# Exploring a minibinder for KhpA

The target is the bacterial RNA-binding protein KhpA: MKELLHYIVEFLVDSPKEIQITEVKGEGTLILELAVKPDDIGKVIGREGQTVRAIRTILNAASGNTGKRVVLEILE

The starting minibinder is: PSAEALDRDDDLEEARLVALIMMLASFAVPEVIRLLSSGDSRRAREEVRSLIDAVVTLIDVTLERFEERRRRRQ

Predicted complex (target, then binder):
Amino acid sequence: MKELLHYIVEFLVDSPKEIQITEVKGEGTLILELAVKPDDIGKVIGREGQTVRAIRTILNAASGNTGKRVVLEILE
Amino acid sequence: PSAEALDRDDDLEEARLVALIMMLASFAVPEVIRLLSSGDSRRAREEVRSLIDAVVTLIDVTLERFEERRRRRQ
Repeated sequence: MKELLHYIVEFLVDSPKEIQITEVKGEGTLILELAVKPDDIGKVIGREGQTVRAIRTILNAASGNTGKRVVLEILE
Repeated sequence: PSAEALDRDDDLEEARLVALIMMLASFAVPEVIRLLSSGDSRRAREEVRSLIDAVVTLIDVTLERFEERRRRRQ
């Protein structure tokens, strides 16, 4: 999950070296905390949040085999 | 750095973008099959549409970012 998110975000941001992803495991849940350079936050969120919604949908589809719910949080 | 070296870098970035698109499709196809096999056809169709919309959105925005970067290098 972390690798998939990183690969997608690499194409969205101008500063890929500043991408940081932290996995936080909970009860039946995997939380992915994404930090990017502040100037890149809007590129990850997208107009009206369309990009971040699409990323969440893809992560949840890819997680279907794991039995865990994936939550993406973007740190500001 | 020659003109051929710069063209090669553009070719590699394009190849990585194509690989992303193919990877997104490879996740989507098995999930579409799984949803359509679930037996709840109205809910399954809604989920398939949501997944396809997400894939199309990511392809569109990554292509836009790729082309934006190419324009800056010209």

All structures here are computed rather than measured, so every effect on binding is a prediction.

## 1. L24I/A54P

Does the binder mutant L24I/A54P improve predicted binding?

No, it is a regression. Binder Ile24 still meets target Ile58, and binder Pro54 keeps alanine's contacts with target Ala54, Thr57 and Ile58. The contacts do not explain the decline, though proline may strain the binder's second helix.

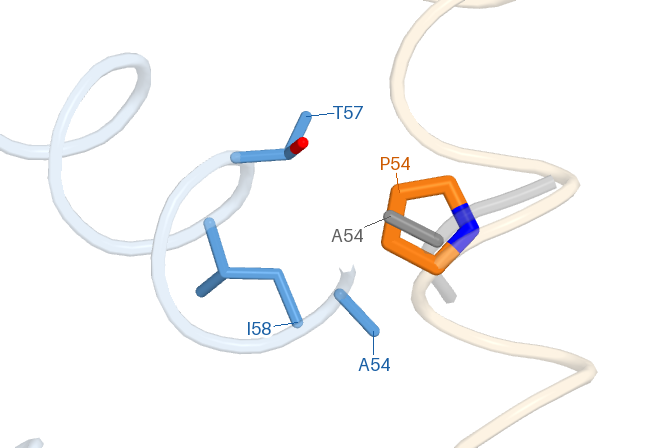
A54P beside target Ala54, Thr57 and Ile58, with the old side chain gray, the new one orange and target residues blue. Only one of the repeated predictions is pictured each time, with dashes for its possible hydrogen bonds; a bond that most other predictions lack is treated as absent in the text.

## 2. L58A/R72Y

In what direction, if any, would L58A/R72Y move predicted binding?

Sharply downward, with no reliable bound arrangement. In the parent sequence, Leu58 nestles against target Ile8, Ala54 and Ile58, while Arg72 forms a salt bridge with target Asp14. Losing hydrophobic bulk, charge or both could be responsible.

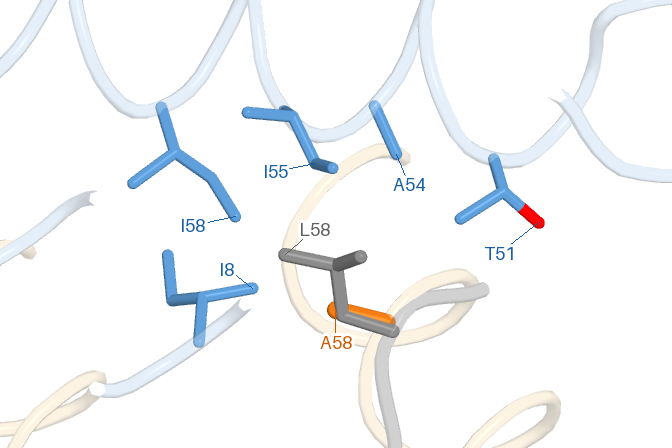
L58A among target Ile8, Ala54, Ile55 and Ile58.

## 3. S50E/R69K

Does predicted binding rise after S50E/R69K?

Yes, it rises, and this mutant becomes the parent sequence. On the binder's second helix, Glu50 only grazes target Thr57, as serine did. Binder Lys69 keeps arginine's hydrogen bond to the target backbone at Val13 but loses the one at Phe11. These contacts leave the gain unexplained.

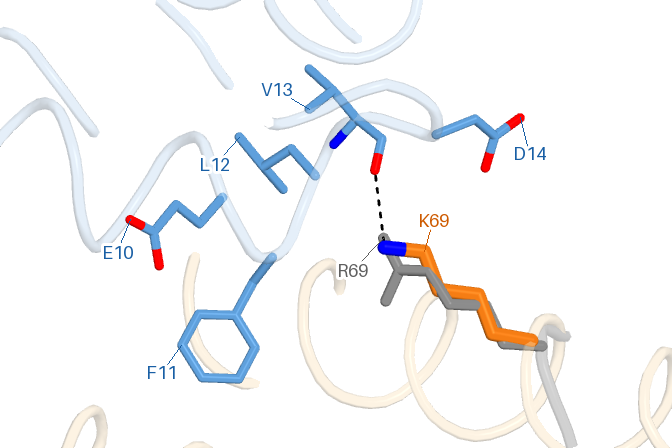
R69K beside target residues Glu10 through Asp14.

## 4. R16Y/E50I

What would you expect from R16Y/E50I?

Expect much weaker binding. On the binder's first helix, Tyr16 rests against target Tyr7 and Phe11 but gives up the salt bridge to Glu10 and the backbone hydrogen bond to Tyr7. Those losses may matter, although binder Ile50, at the interface's edge, also removes a charge.

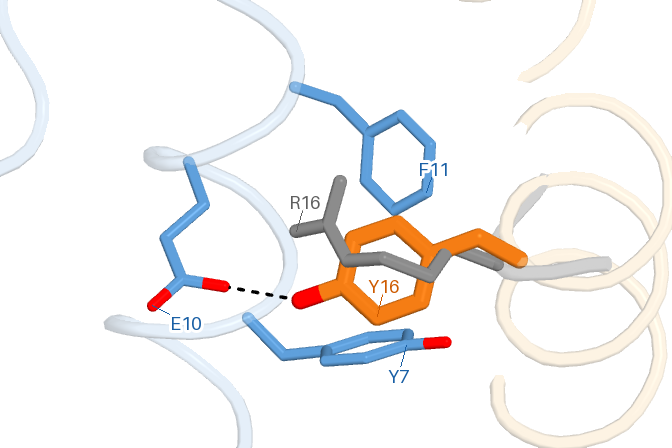
R16Y beside target Tyr7, Glu10 and Phe11.

## 5. R16K/V61R/R65M

In which direction does R16K/V61R/R65M push predicted binding?

Downward. Binder Lys16, though positive, loses the salt bridge to target Glu10, and binder Arg61 only brushes target Leu12, where valine packed. Binder Met65 touches target Phe11 and Leu12 but forfeits arginine's bonds to Asp14 and the Leu12 backbone. Any of the three replacements could contribute.

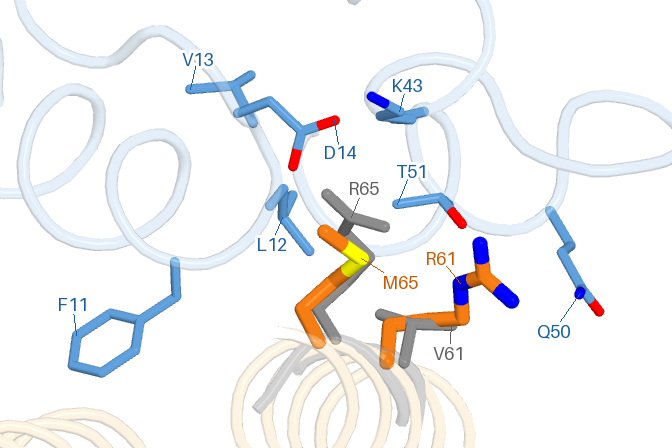
R65M and V61R near target Phe11, Leu12, Asp14 and Thr51.

## 6. V61L/T62L

Is V61L/T62L a stronger or weaker binder than the parent sequence?

Weaker, by prediction. Binder residue 61 shifts from target Leu12 to Thr51, while residue 62 adds target Leu12 to its Phe11 contact. Binder Leu58 loses target Ala54 and Ile55, suggesting that two enlarged neighbors disturb the helix's fit.

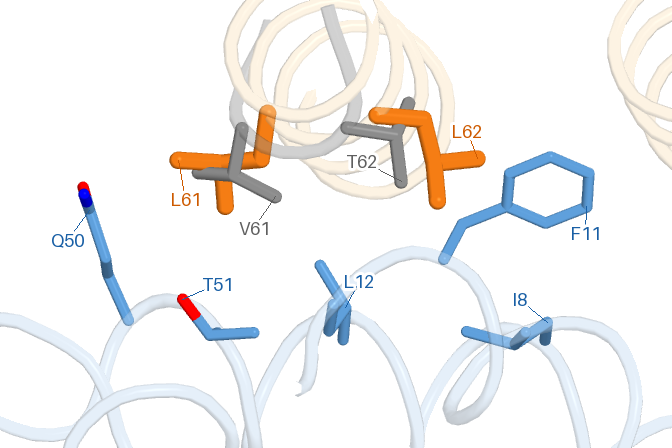
T62L and V61L near target Phe11, Leu12 and Thr51.

## 7. L17R/E50R/L51F

Does L17R/E50R/L51F represent an improvement?

No, a large regression is predicted. Binder Arg17 only skims target Phe11, a ring that leucine covered, and binder Arg50 stays peripheral. Binder Phe51 gains packing against target Ile58 and Ala61, but binder Leu58 loses target Ile55 and Ile58. Disrupted hydrophobic packing is a plausible cause.

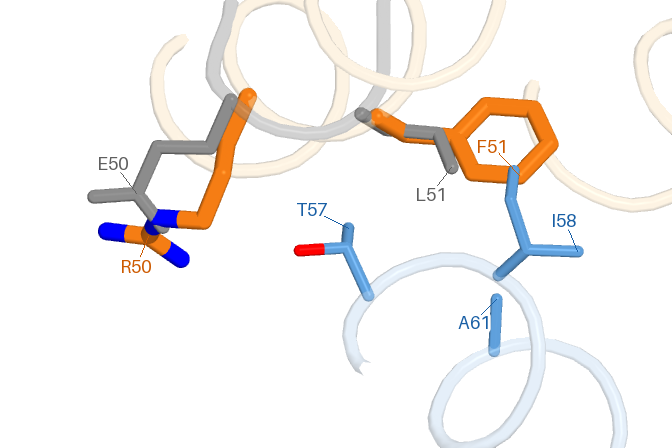
L51F and E50R beside target Thr57, Ile58 and Ala61.

## 8. F27W/R72Y

Which way, if any, would F27W/R72Y move predicted binding?

Far downward. Binder Trp27 keeps phenylalanine's contacts with target Leu4 and Ala62, while binder Tyr72 loses the salt bridge to target Asp14. The larger ring at 27 may fit poorly, but the contacts do not clearly account for so large a drop.

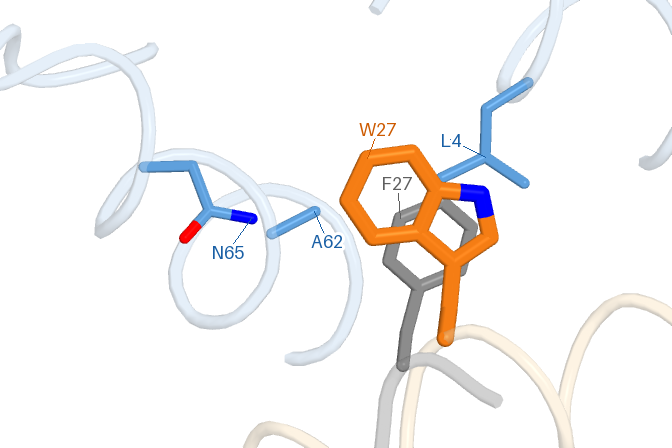
F27W beside target Leu4, Ala62 and Asn65.

## 9. L24R/L58E

Does predicted binding rise after L24R/L58E?

No, it falls steeply, and no dependable complex emerges. Both binder leucines touch target Ile58 in the parent sequence, with Leu58 also reaching target Ile8, Ala54 and Ile55. Burying charges on this nonpolar patch probably means shedding water without gaining a polar partner.

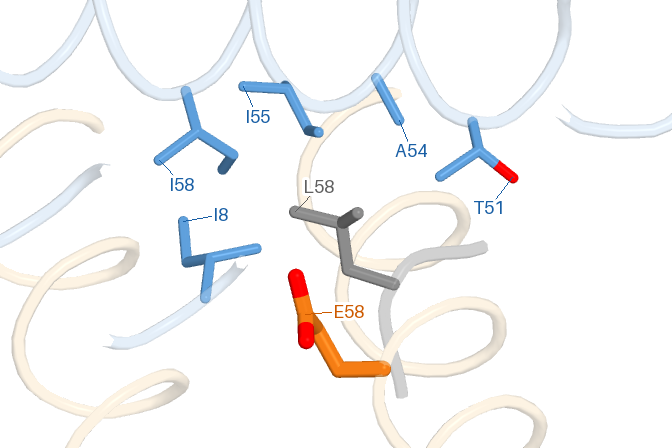
L58E, overlaid on the parent's pose, among target Ile8, Ala54, Ile55 and Ile58.

## 10. R34S/V61Q

What would you expect if R34S/V61Q were applied?

Expect weaker binding, most likely. Binder residue 34 has no lasting target contact in either form. Binder Gln61 trades valine's packing on target Leu12 for glancing contacts with Leu12, Gln50 and Thr51. A polar side chain may suit this spot poorly, though an indirect effect of R34S remains possible.

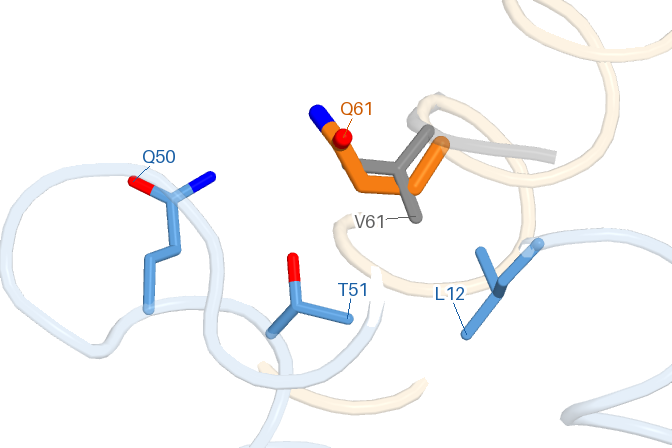
V61Q near target Leu12, Gln50 and Thr51.

## 11. R16Y/T62F

In which direction does R16Y/T62F push predicted binding?

Downward. Binder Phe62 reaches target Ile8 and Leu12 as well as Phe11, but binder Tyr16 again lacks the bonds to target Glu10 and Tyr7. Extra packing may fail to repay those losses, or the ring at 62 may itself be too bulky.

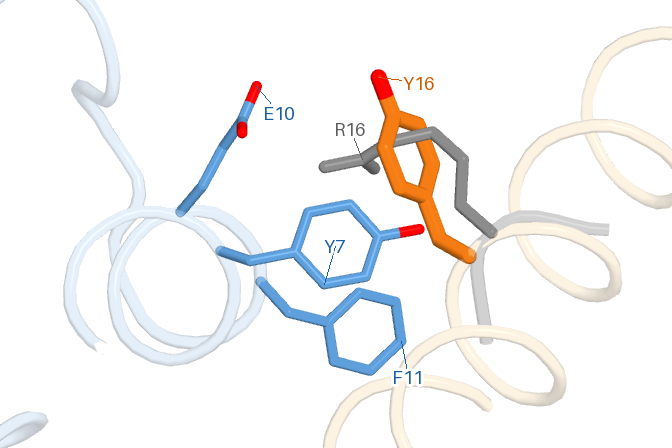
R16Y beside target Tyr7, Glu10 and Phe11.

## 12. F27I/T57F/L58M

Is F27I/T57F/L58M stronger or weaker than the parent sequence?

It is predicted to be stronger, and all three replacements are carried forward. Binder Ile27 adds target Ala61 to Leu4 and Ala62. Binder Phe57 keeps target Gln50 and exchanges Ala54 for Thr51. Binder Met58, flexible and still nonpolar, retains leucine's partners. Together they may fit the target's helices more closely, though none can be credited alone.

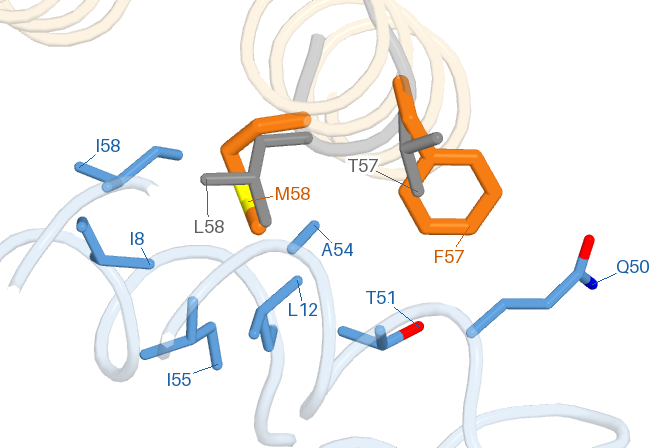
L58M and T57F near target Ile8, Gln50, Thr51, Ile55 and Ile58.

## 13. E50N/R72L

Does E50N/R72L improve predicted binding?

No, it is neither better nor worse, and the parent sequence stays. Binder Asn50 grazes target Thr57, as glutamate does. Binder Arg72 has only a marginal contact with target Asp14 in this parent, which may be why leucine can abandon it without evident cost.

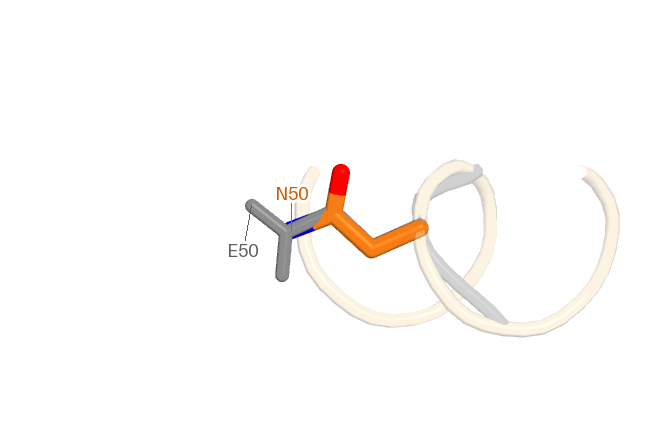
E50N, with no target residue close enough to be drawn.

## 14. V32S/T62L

In what direction, if any, would V32S/T62L move predicted binding?

Upward, making this mutant the parent sequence. Binder residue 32 has no steady partner on the target before or after. Binder Leu62 lies against target Leu12, where threonine met Phe11, and binder Leu20 gains target Ile8. Improved nonpolar packing is plausible. T62L also appears in the weaker mutant 6, so its companion replacement or the surrounding sequence seems to matter.

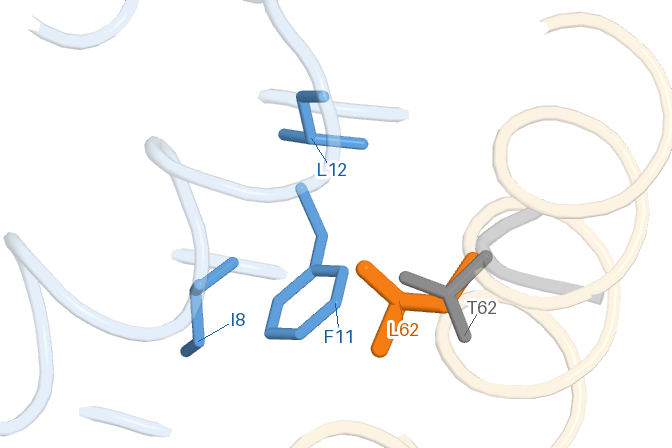
T62L beside target Ile8, Phe11 and Leu12.

## 15. L20V/L51I/L62M

Does predicted binding rise after L20V/L51I/L62M?

No, it falls a long way. The shorter binder Val20 keeps target Phe11 but loses Tyr7 and Ile8. Binder Ile51 still touches target Ala61, and binder Met62 moves from target Leu12 to Ile8 and Phe11. A gap left by valine may contribute, though its effect is not isolated.

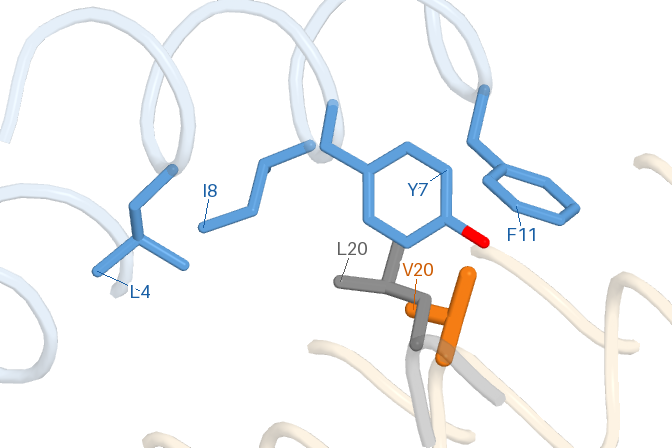
L20V near target Leu4, Tyr7, Ile8 and Phe11.

## 16. M23L/L51V

What would you expect from M23L/L51V?

Expect weaker binding, probably. Binder Leu23 keeps target Tyr7 and adds Leu4, while binder Val51 retains target Ala61. The contacts offer no clear reason, although valine is generally less favorable in helices than leucine.

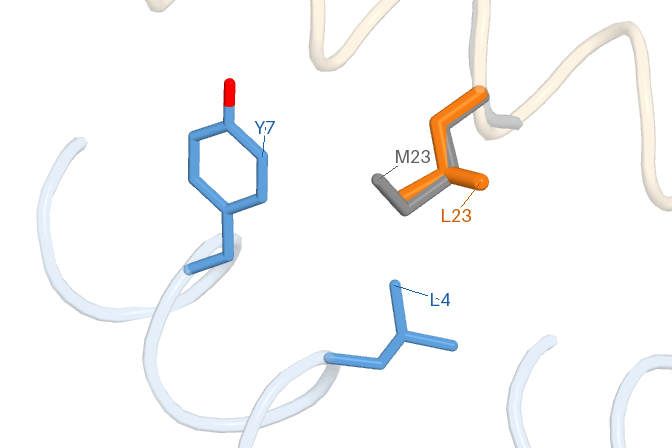
M23L beside target Leu4 and Tyr7.

## What does KhpA want from a binder?

The best design is mutant 14, carrying F27I/V32S/S50E/T57F/L58M/T62L/R69K. It has a confidently modelled interface and is predicted to bind far better than the start.

Its sequence is: PSAEALDRDDDLEEARLVALIMMLASIAVPESIRLLSSGDSRRAREEVRELIDAVVFMIDVLLERFEEKRRRRQ

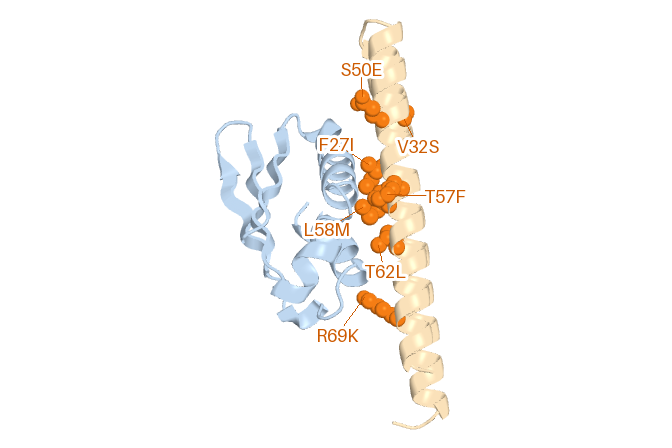
The final complex, with the target pale blue, the binder pale orange and side chains that differ from the start as orange spheres.

The predictions favor a hydrophobic face spanning both binder helices. Binder Leu17, Leu20 and Met23 cover the target patch of Tyr7, Ile8 and Phe11. Binder Leu24 and Met58 meet target Ile58, and Leu62 meets target Leu12. Around them, binder Ile27 and Leu51 supply aliphatic contacts to target Ala61, while Phe57 lays a ring against target Gln50 and Thr51.

They also favor long, positive side chains beside this face: binder Arg16 for target Glu10, Arg65 for target Asp14, and Lys69 for the nearby target backbone. The charges at binder positions 50 and 72 appear dispensable in at least one setting.

Since every mutant combines replacements, the cautions are inferences. The predictions argue against binder charges at 17, 24 or 58, smaller side chains at 20 or 58, proline at 54, tryptophan at 27, tyrosine at 72, and giving up Arg16 or Val61.